Redesigning a minibinder against 3-ketoacyl-ACP reductase

Our target was a 3-ketoacyl-ACP reductase from Hyphomicrobiales, a member of an enzyme family known from fatty acid synthesis. The site comprised helical segments, adjoining loops and one strand residue, with aromatic side chains lying among charged ones.

Target sequence: MGVAVVTGGATGIGFATVAHLIEAGWRVAFFSQTRERVEAAAVDLRAHFPAWKIHADTVDLRDEGGLCRFFANVRERWGTVSALVCNAGYSPKGPDDQRLALGKMPLAKWDDVIRVNLTGAFLCCREVLLGMAEARQGRIVLIGSLAARTQPKIAGASYVASKSALAGLARSIVSEYAGLGITVNTICPGRILSNMTGPPETPGNRAALARIPIGRLGGPEDISRVIEFLVRPDSDFINGAIIDVNGGEFAPS

Starting binder sequence: SKKERKKLVNAILAEIGEDVLAAGKELRRWKKKTKSKEDLELYKKLMKILENIEESMDEVWIEVN

The predicted pose of the binder on its target:
Amino acid sequence: MGVAVVTGGATGIGFATVAHLIEAGWRVAFFSQTRERVEAAAVDLRAHFPAWKIHADTVDLRDEGGLCRFFANVRERWGTVSALVCNAGYSPKGPDDQRLALGKMPLAKWDDVIRVNLTGAFLCCREVLLGMAEARQGRIVLIGSLAARTQPKIAGASYVASKSALAGLARSIVSEYAGLGITVNTICPGRILSNMTGPPETPGNRAALARIPIGRLGGPEDISRVIEFLVRPDSDFINGAIIDVNGGEFAPS
Amino acid sequence: SKKERKKLVNAILAEIGEDVLAAGKELRRWKKKTKSKEDLELYKKLMKILENIEESMDEVWIEVN
């Protein structure tokens, strides 16, 4: 029985992943930046799962000290983290829910997206890699995006750049750690119904639906199933992969 | 009743879970202080006991929930 950490675990794909991994027998620690969402998620999970398998905290990925304390607390509580799911991130919108044009993007907005989506993932990987290497067992899953794979429809440049860079981070981890029993894979979700994307009837979701050959928007469980598969001990030959999960919206090669 | 049984069993499991957590913390602290081969083997045995307790707790939890 292993210890998993899920970032951005209070809503959407992250929450479905937390629930799925607990169901699969993992002890799961998760965080998000919004205390109210974390508390609501923890209440929901405790209604359905054993309390001793759940550790919830409020952490902002911009706060390196808080992040380090979170991981130290998990290690103290349960020992070495054997699975990490880097799901936390955001895609900023400009006025009228429109992406902000690259030519008008303030540096501060660019930097914030990079800080959360890319640097935050790096910091979390750094927190677990030493312990995973000592144990010679580790599973890292990075949540990318369809926007990092093909022409973005709605995501702005900072989000696209941050999600694209995750492939480079993964390649570096493969290079340094594959010989130590650690895998790292990236999942690139298509359009998934969540608090971030809103109700199915929104113009954005209707437009996305028109592009999806399977004929439906994704749900968070379409992604959490793939995550659970990738973190299994016997999934060790899947390493450095980029896995598109999008209902056929993007089908390269 | 089934409802009363579920509530009692889950409360007992929660208490056991806190004790398992506390014991695990103590064992990991002990491991950091010790380098002897004999102590490391005893550490592994004690950690296995805690893992087995958690597996049994999971089985009981599934049965009543």

Nothing here was measured: the structures were predicted, and each effect on binding was judged from a model's assessment of the interface.

The 65-residue binder approached with two helices. Its first lay against the target's W52 and the stretch from E76 to G79, while its second reached the target's R27, H48, F49, P50, W52 and K53. Each mutant was built from, and compared with, the best binder so far, which we'll call the working design.

1. We began with G17S, in the binder's first helix, where glycine only grazed the target's W52. The mutant's predicted affinity increased, and it became the working design. Serine rested against W52, and binder D58 gained a hydrogen bond to that same tryptophan. A small side chain probably filled a gap, and may also have steadied the helix.

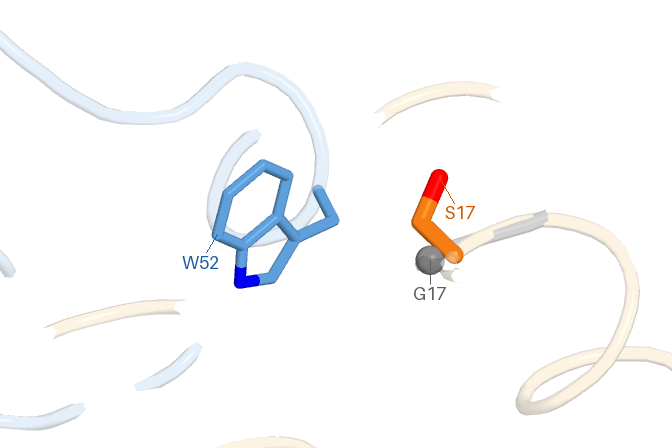
G17S beside target W52, with the old side chain in gray, the new one in orange and the target's residues in blue. Only one of the repeated predictions is pictured each time, with dashes for its possible hydrogen bonds; a bond that most other predictions lack is treated as absent in the text.

2. Next came I62F, in the second helix, where isoleucine had no lasting contact with the target. This was likely a better binder, according to the model, and we kept it. Phenylalanine lay against target P50, and binder E54 now leaned on target W52. Aromatic rings pair well with proline, which may explain the gain.

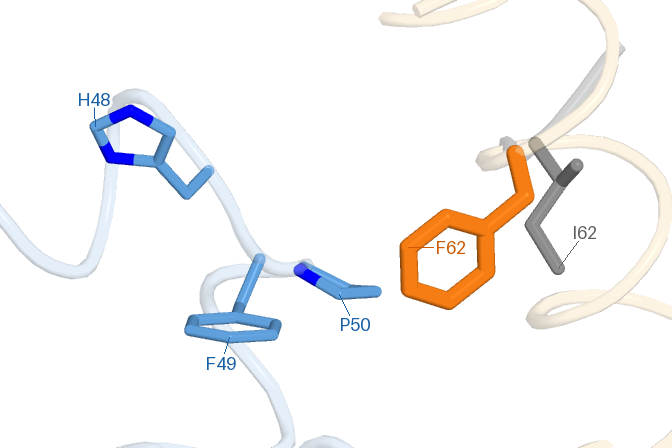
I62F near target H48, F49 and P50.

3. F62E then exchanged that ring on target P50 for glutamate. The mutant looked like a worse binder in the prediction, so phenylalanine stayed. Glutamate found no steady partner, and binder E54 slipped off target W52. Presumably a charged side chain offered little to this nonpolar patch.

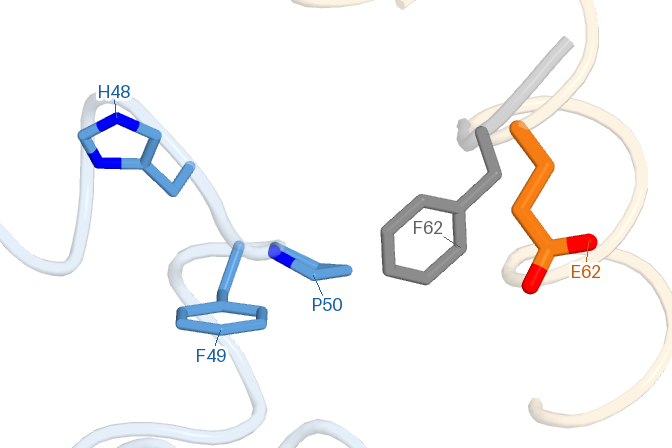
F62E near target H48, F49 and P50.

4. R28M replaced a first-helix arginine that hydrogen-bonded to the backbone of target E76 and R77 and lay against W78 and G79. Our model estimated that this greatly diminished binding, and we kept arginine. The binder could no longer be placed reliably. Methionine is long but cannot donate those hydrogen bonds, which suggested that they anchored the helix.

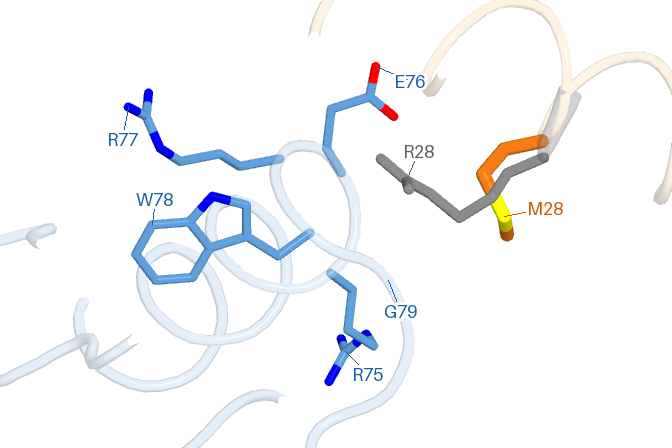
R28M laid onto the earlier design's pose, with target R75 through G79.

5. One position along, R29K altered the arginine that formed a salt bridge with target E76. Following this replacement, the binder was predicted to bind about as strongly as before, and the working design stood. Lysine made no persistent contact, while binder E54 gained a salt bridge to target K53. Either the old bridge mattered little or the new one compensated.

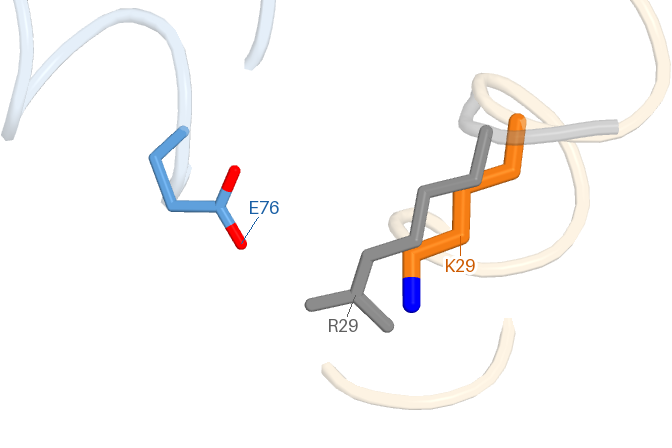
R29K beside target E76.

6. A14E, E51D and E55K together changed three binder positions with no steady hold on the target. The mutant was predicted to bind better, and all three were carried forward. Binder D51 formed a salt bridge with target R27, binder E14 brushed target W52, and binder K55 remained unengaged. Binder E54 also bridged to target K53. Matching acids to these basic residues plausibly helped, but no replacement could be credited alone.

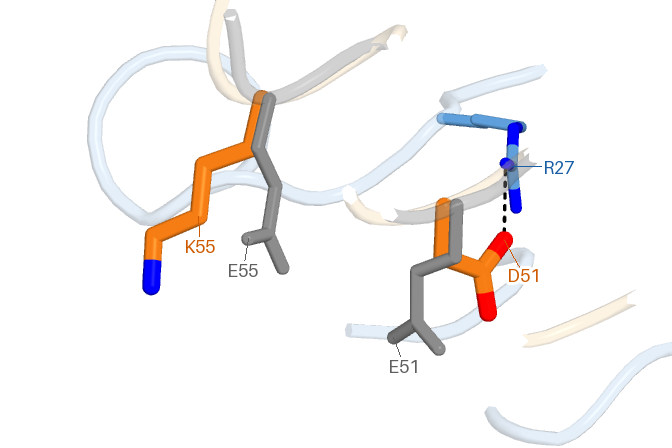
E51D and E55K, with target R27.

7. We then combined S17V, R28W and E54W. The serine had touched target W52, the arginine had held the target backbone, and the glutamate had paired with target R27 and K53 while resting on W52. Predicted affinity decreased sharply, and we dropped the mutant. No trustworthy arrangement emerged. Losing R28 may have sufficed, as in mutant 4, though the other replacements could have contributed.

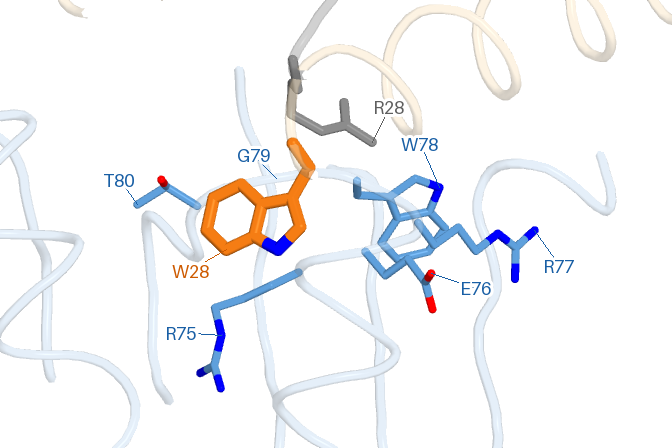
R28W with target R75 through T80.

8. L13V, E54D and W61Y changed three neighbors of target W52. The glutamate also bridged target R27 and K53, and the binder's tryptophan also covered target H48, F49 and P50. The model made this likely a much poorer binder, so we set it aside. Valine still touched W52, aspartate bonded to W52 and K53, and tyrosine hydrogen-bonded to the F49 backbone but left H48. Both bridges to R27 vanished, as did binder D58's hydrogen bond to W52. Any of these losses might have mattered.

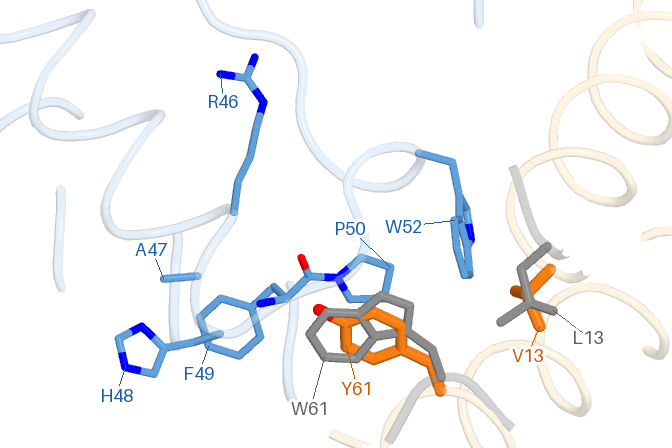
W61Y and L13V with target R46 through P50 and W52.

9. S17L, R28Y and W61V replaced the serine on target W52, the arginine on the target backbone and the tryptophan over the target's aromatic patch. In the prediction this looked like a far worse binder, and it was discarded. Its placement was too uncertain for us to read contacts. Probably both helices lost a foothold at once.

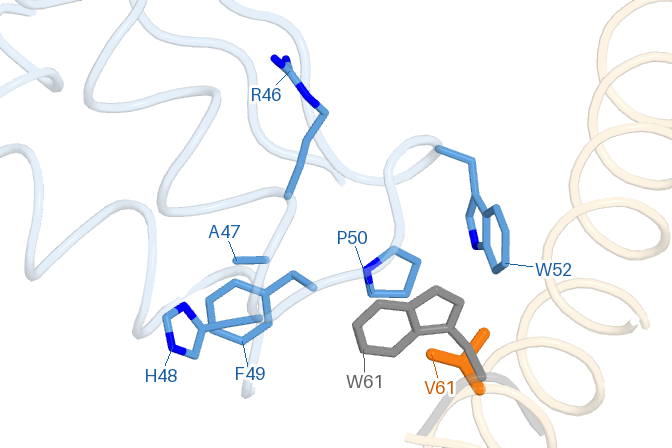
W61V laid onto the earlier design's pose, with target R46 through P50 and W52.

10. L13S, S17Q and E54D altered two first-helix contacts with target W52 and the glutamate spanning target R27 and K53. Our model estimated that binding fell steeply, so none was kept. The new side chains retained those partners, but binder D51 lost its bridge to R27, and binder D58 its hydrogen bond to W52. The shorter acid may have disturbed its neighbors, and serine offered less nonpolar surface than leucine.

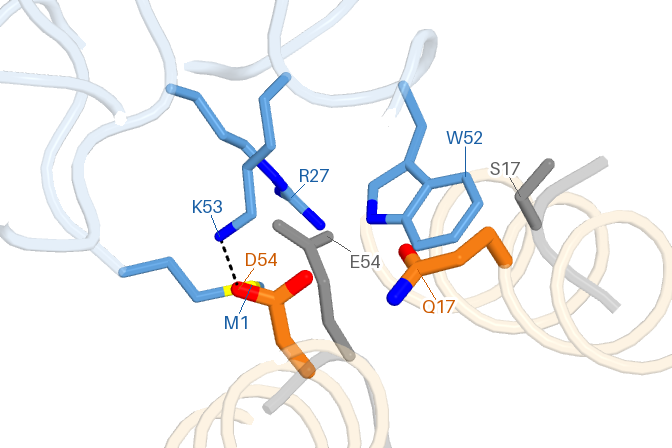
E54D and S17Q with target M1, R27, W52 and K53.

11. K25R, at a lysine that skimmed target E76 and R77, accompanied E54D and W61Y, at the bridging glutamate and the patch-covering tryptophan. Following these replacements, the binder was expected to bind far more weakly, and the working design stayed. Arginine settled against E76 and aspartate kept both bridges, but tyrosine again missed target H48. Binder D51 and D58 lost the same bonds as in mutants 8 and 10, hinting that the shared E54D disturbed them.

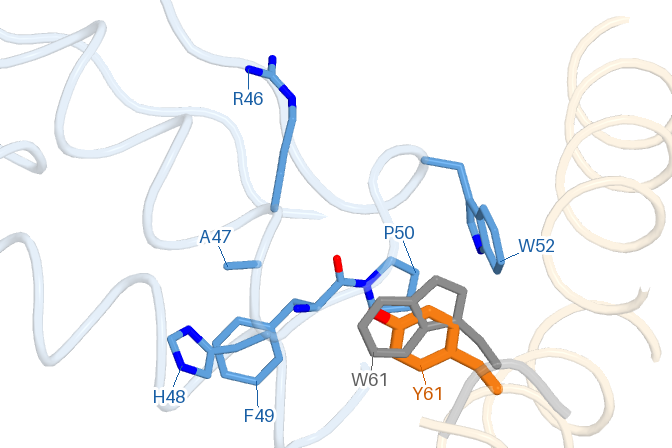
W61Y with target R46 through P50 and W52.

12. L13A, E14Q and D51L changed the leucine resting on target W52, the glutamate brushing it and the aspartate paired with target R27. This mutant was modelled to bind much worse and was not retained. Alanine and glutamine kept similar contacts, and binder E54 gained packing against R27, but the new leucine hardly reached it. The lost charge pair, thinner cover over W52, or both could have been responsible.

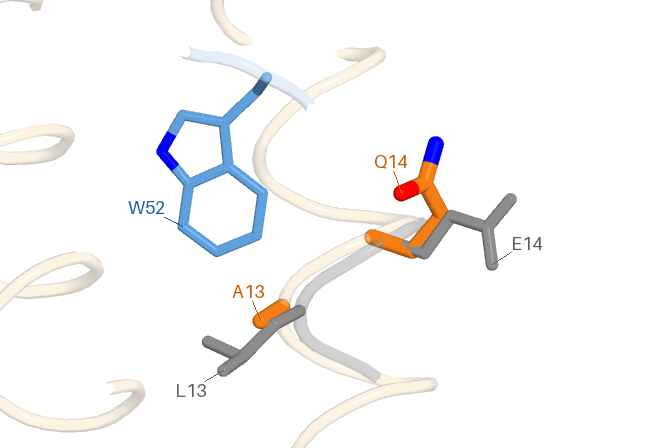
L13A and E14Q beside target W52.

13. E54W, M57T and W61I replaced three second-helix residues around target W52, including the bridging acid and the ring over target H48 to P50. Computed affinity decreased greatly, and we left the mutant behind. The model found no convincing way to seat it. Removing a charge while reshaping so much packing probably spoiled the fit.

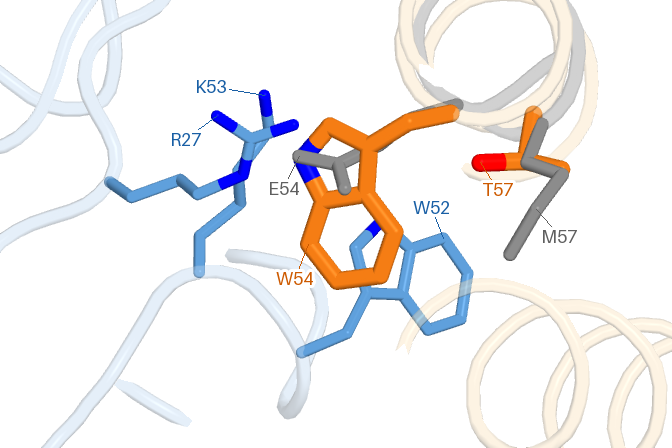
E54W and M57T laid onto the earlier design's pose, with target R27, W52 and K53.

14. W61Y now came alone, at the tryptophan covering target H48, F49, P50 and W52. By prediction it was likely a far poorer binder, so tryptophan remained. Tyrosine kept the last three partners and hydrogen-bonded to the F49 backbone, but lost H48. Apparently that bond could not make up for the broader ring. This replacement might therefore explain much of the decline in mutants 8 and 11.

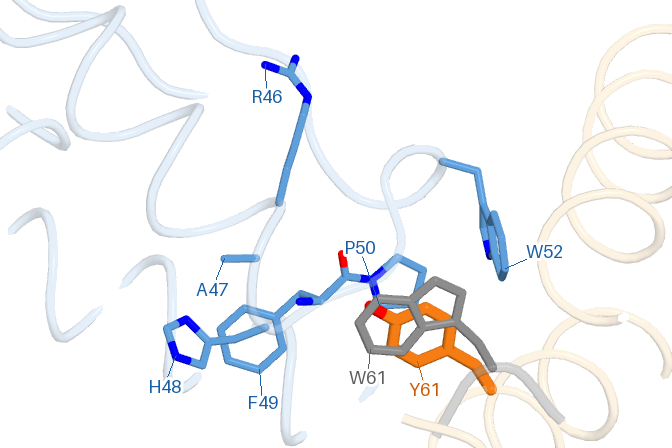
W61Y beside target R46 through P50 and W52.

15. R29Q, E54I and F62S replaced the binder's partners for, respectively, target E76, the R27 and K53 pair, and F49 with P50. The mutant looked like a worse binder to the model, and we passed over it. Glutamine and serine made no steady contacts, while isoleucine lay against target M1 and W52. Binder K25 settled on target E76, but binder D51 lost target R27. Losing the ring probably hurt, as in mutant 3, and the missing salt bridges may have too.

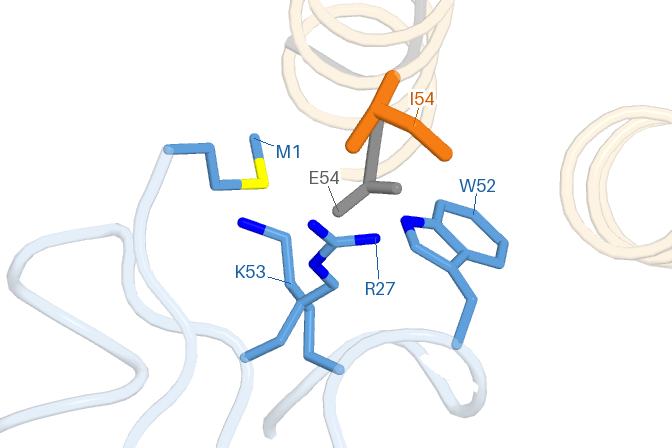
E54I with target M1, R27, W52 and K53.

16. T34I changed a binder loop residue that had no regular contact with the target. Predicted affinity was about maintained, and we kept threonine. Isoleucine did not engage either, presumably because the position lay too far from the interface.

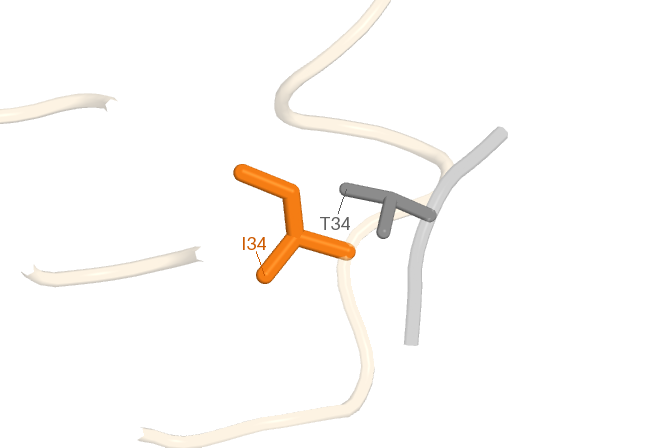
T34I, with no target residue close enough to be drawn.

The best design overall was mutant 6, which carried G17S, I62F, A14E, E51D and E55K. Its interface was confidently modelled, and it was predicted to bind far better than the starting design.

Final binder sequence: SKKERKKLVNAILEEISEDVLAAGKELRRWKKKTKSKEDLELYKKLMKILDNIEKSMDEVWFEVN

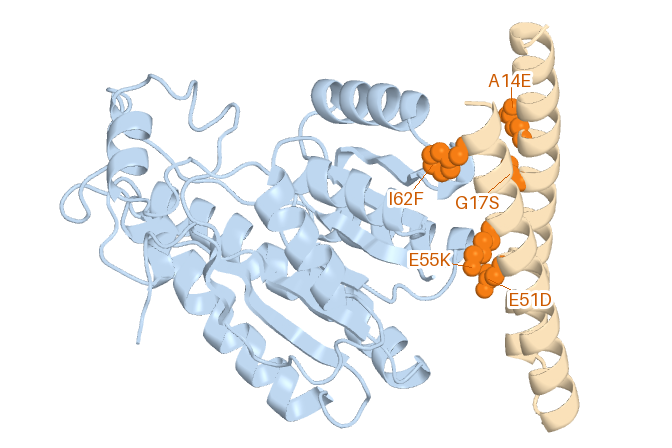
The whole final complex, with the target pale blue, the binder pale orange and the side chains that differ from the start as orange spheres.

So what did this target want? The predictions favored arginine at binder position 28, bonding to the backbone of target E76 and R77, and tryptophan at binder position 61, spanning target H48, F49, P50 and W52. They also favored phenylalanine at 62 against target P50, and serine over glycine at 17 beside target W52. Binder L13 and M57 on W52, and the binder acids D51, E54 and D58 facing target R27 and K53, filled out the interface, though none was tested alone. Binder positions 29 and 34 each tolerated a single replacement. The predictions argued against giving up the binder's R28, shrinking its W61 even to tyrosine or removing its ring at 62, and, less directly, against shortening its E54 or making its acids nonpolar.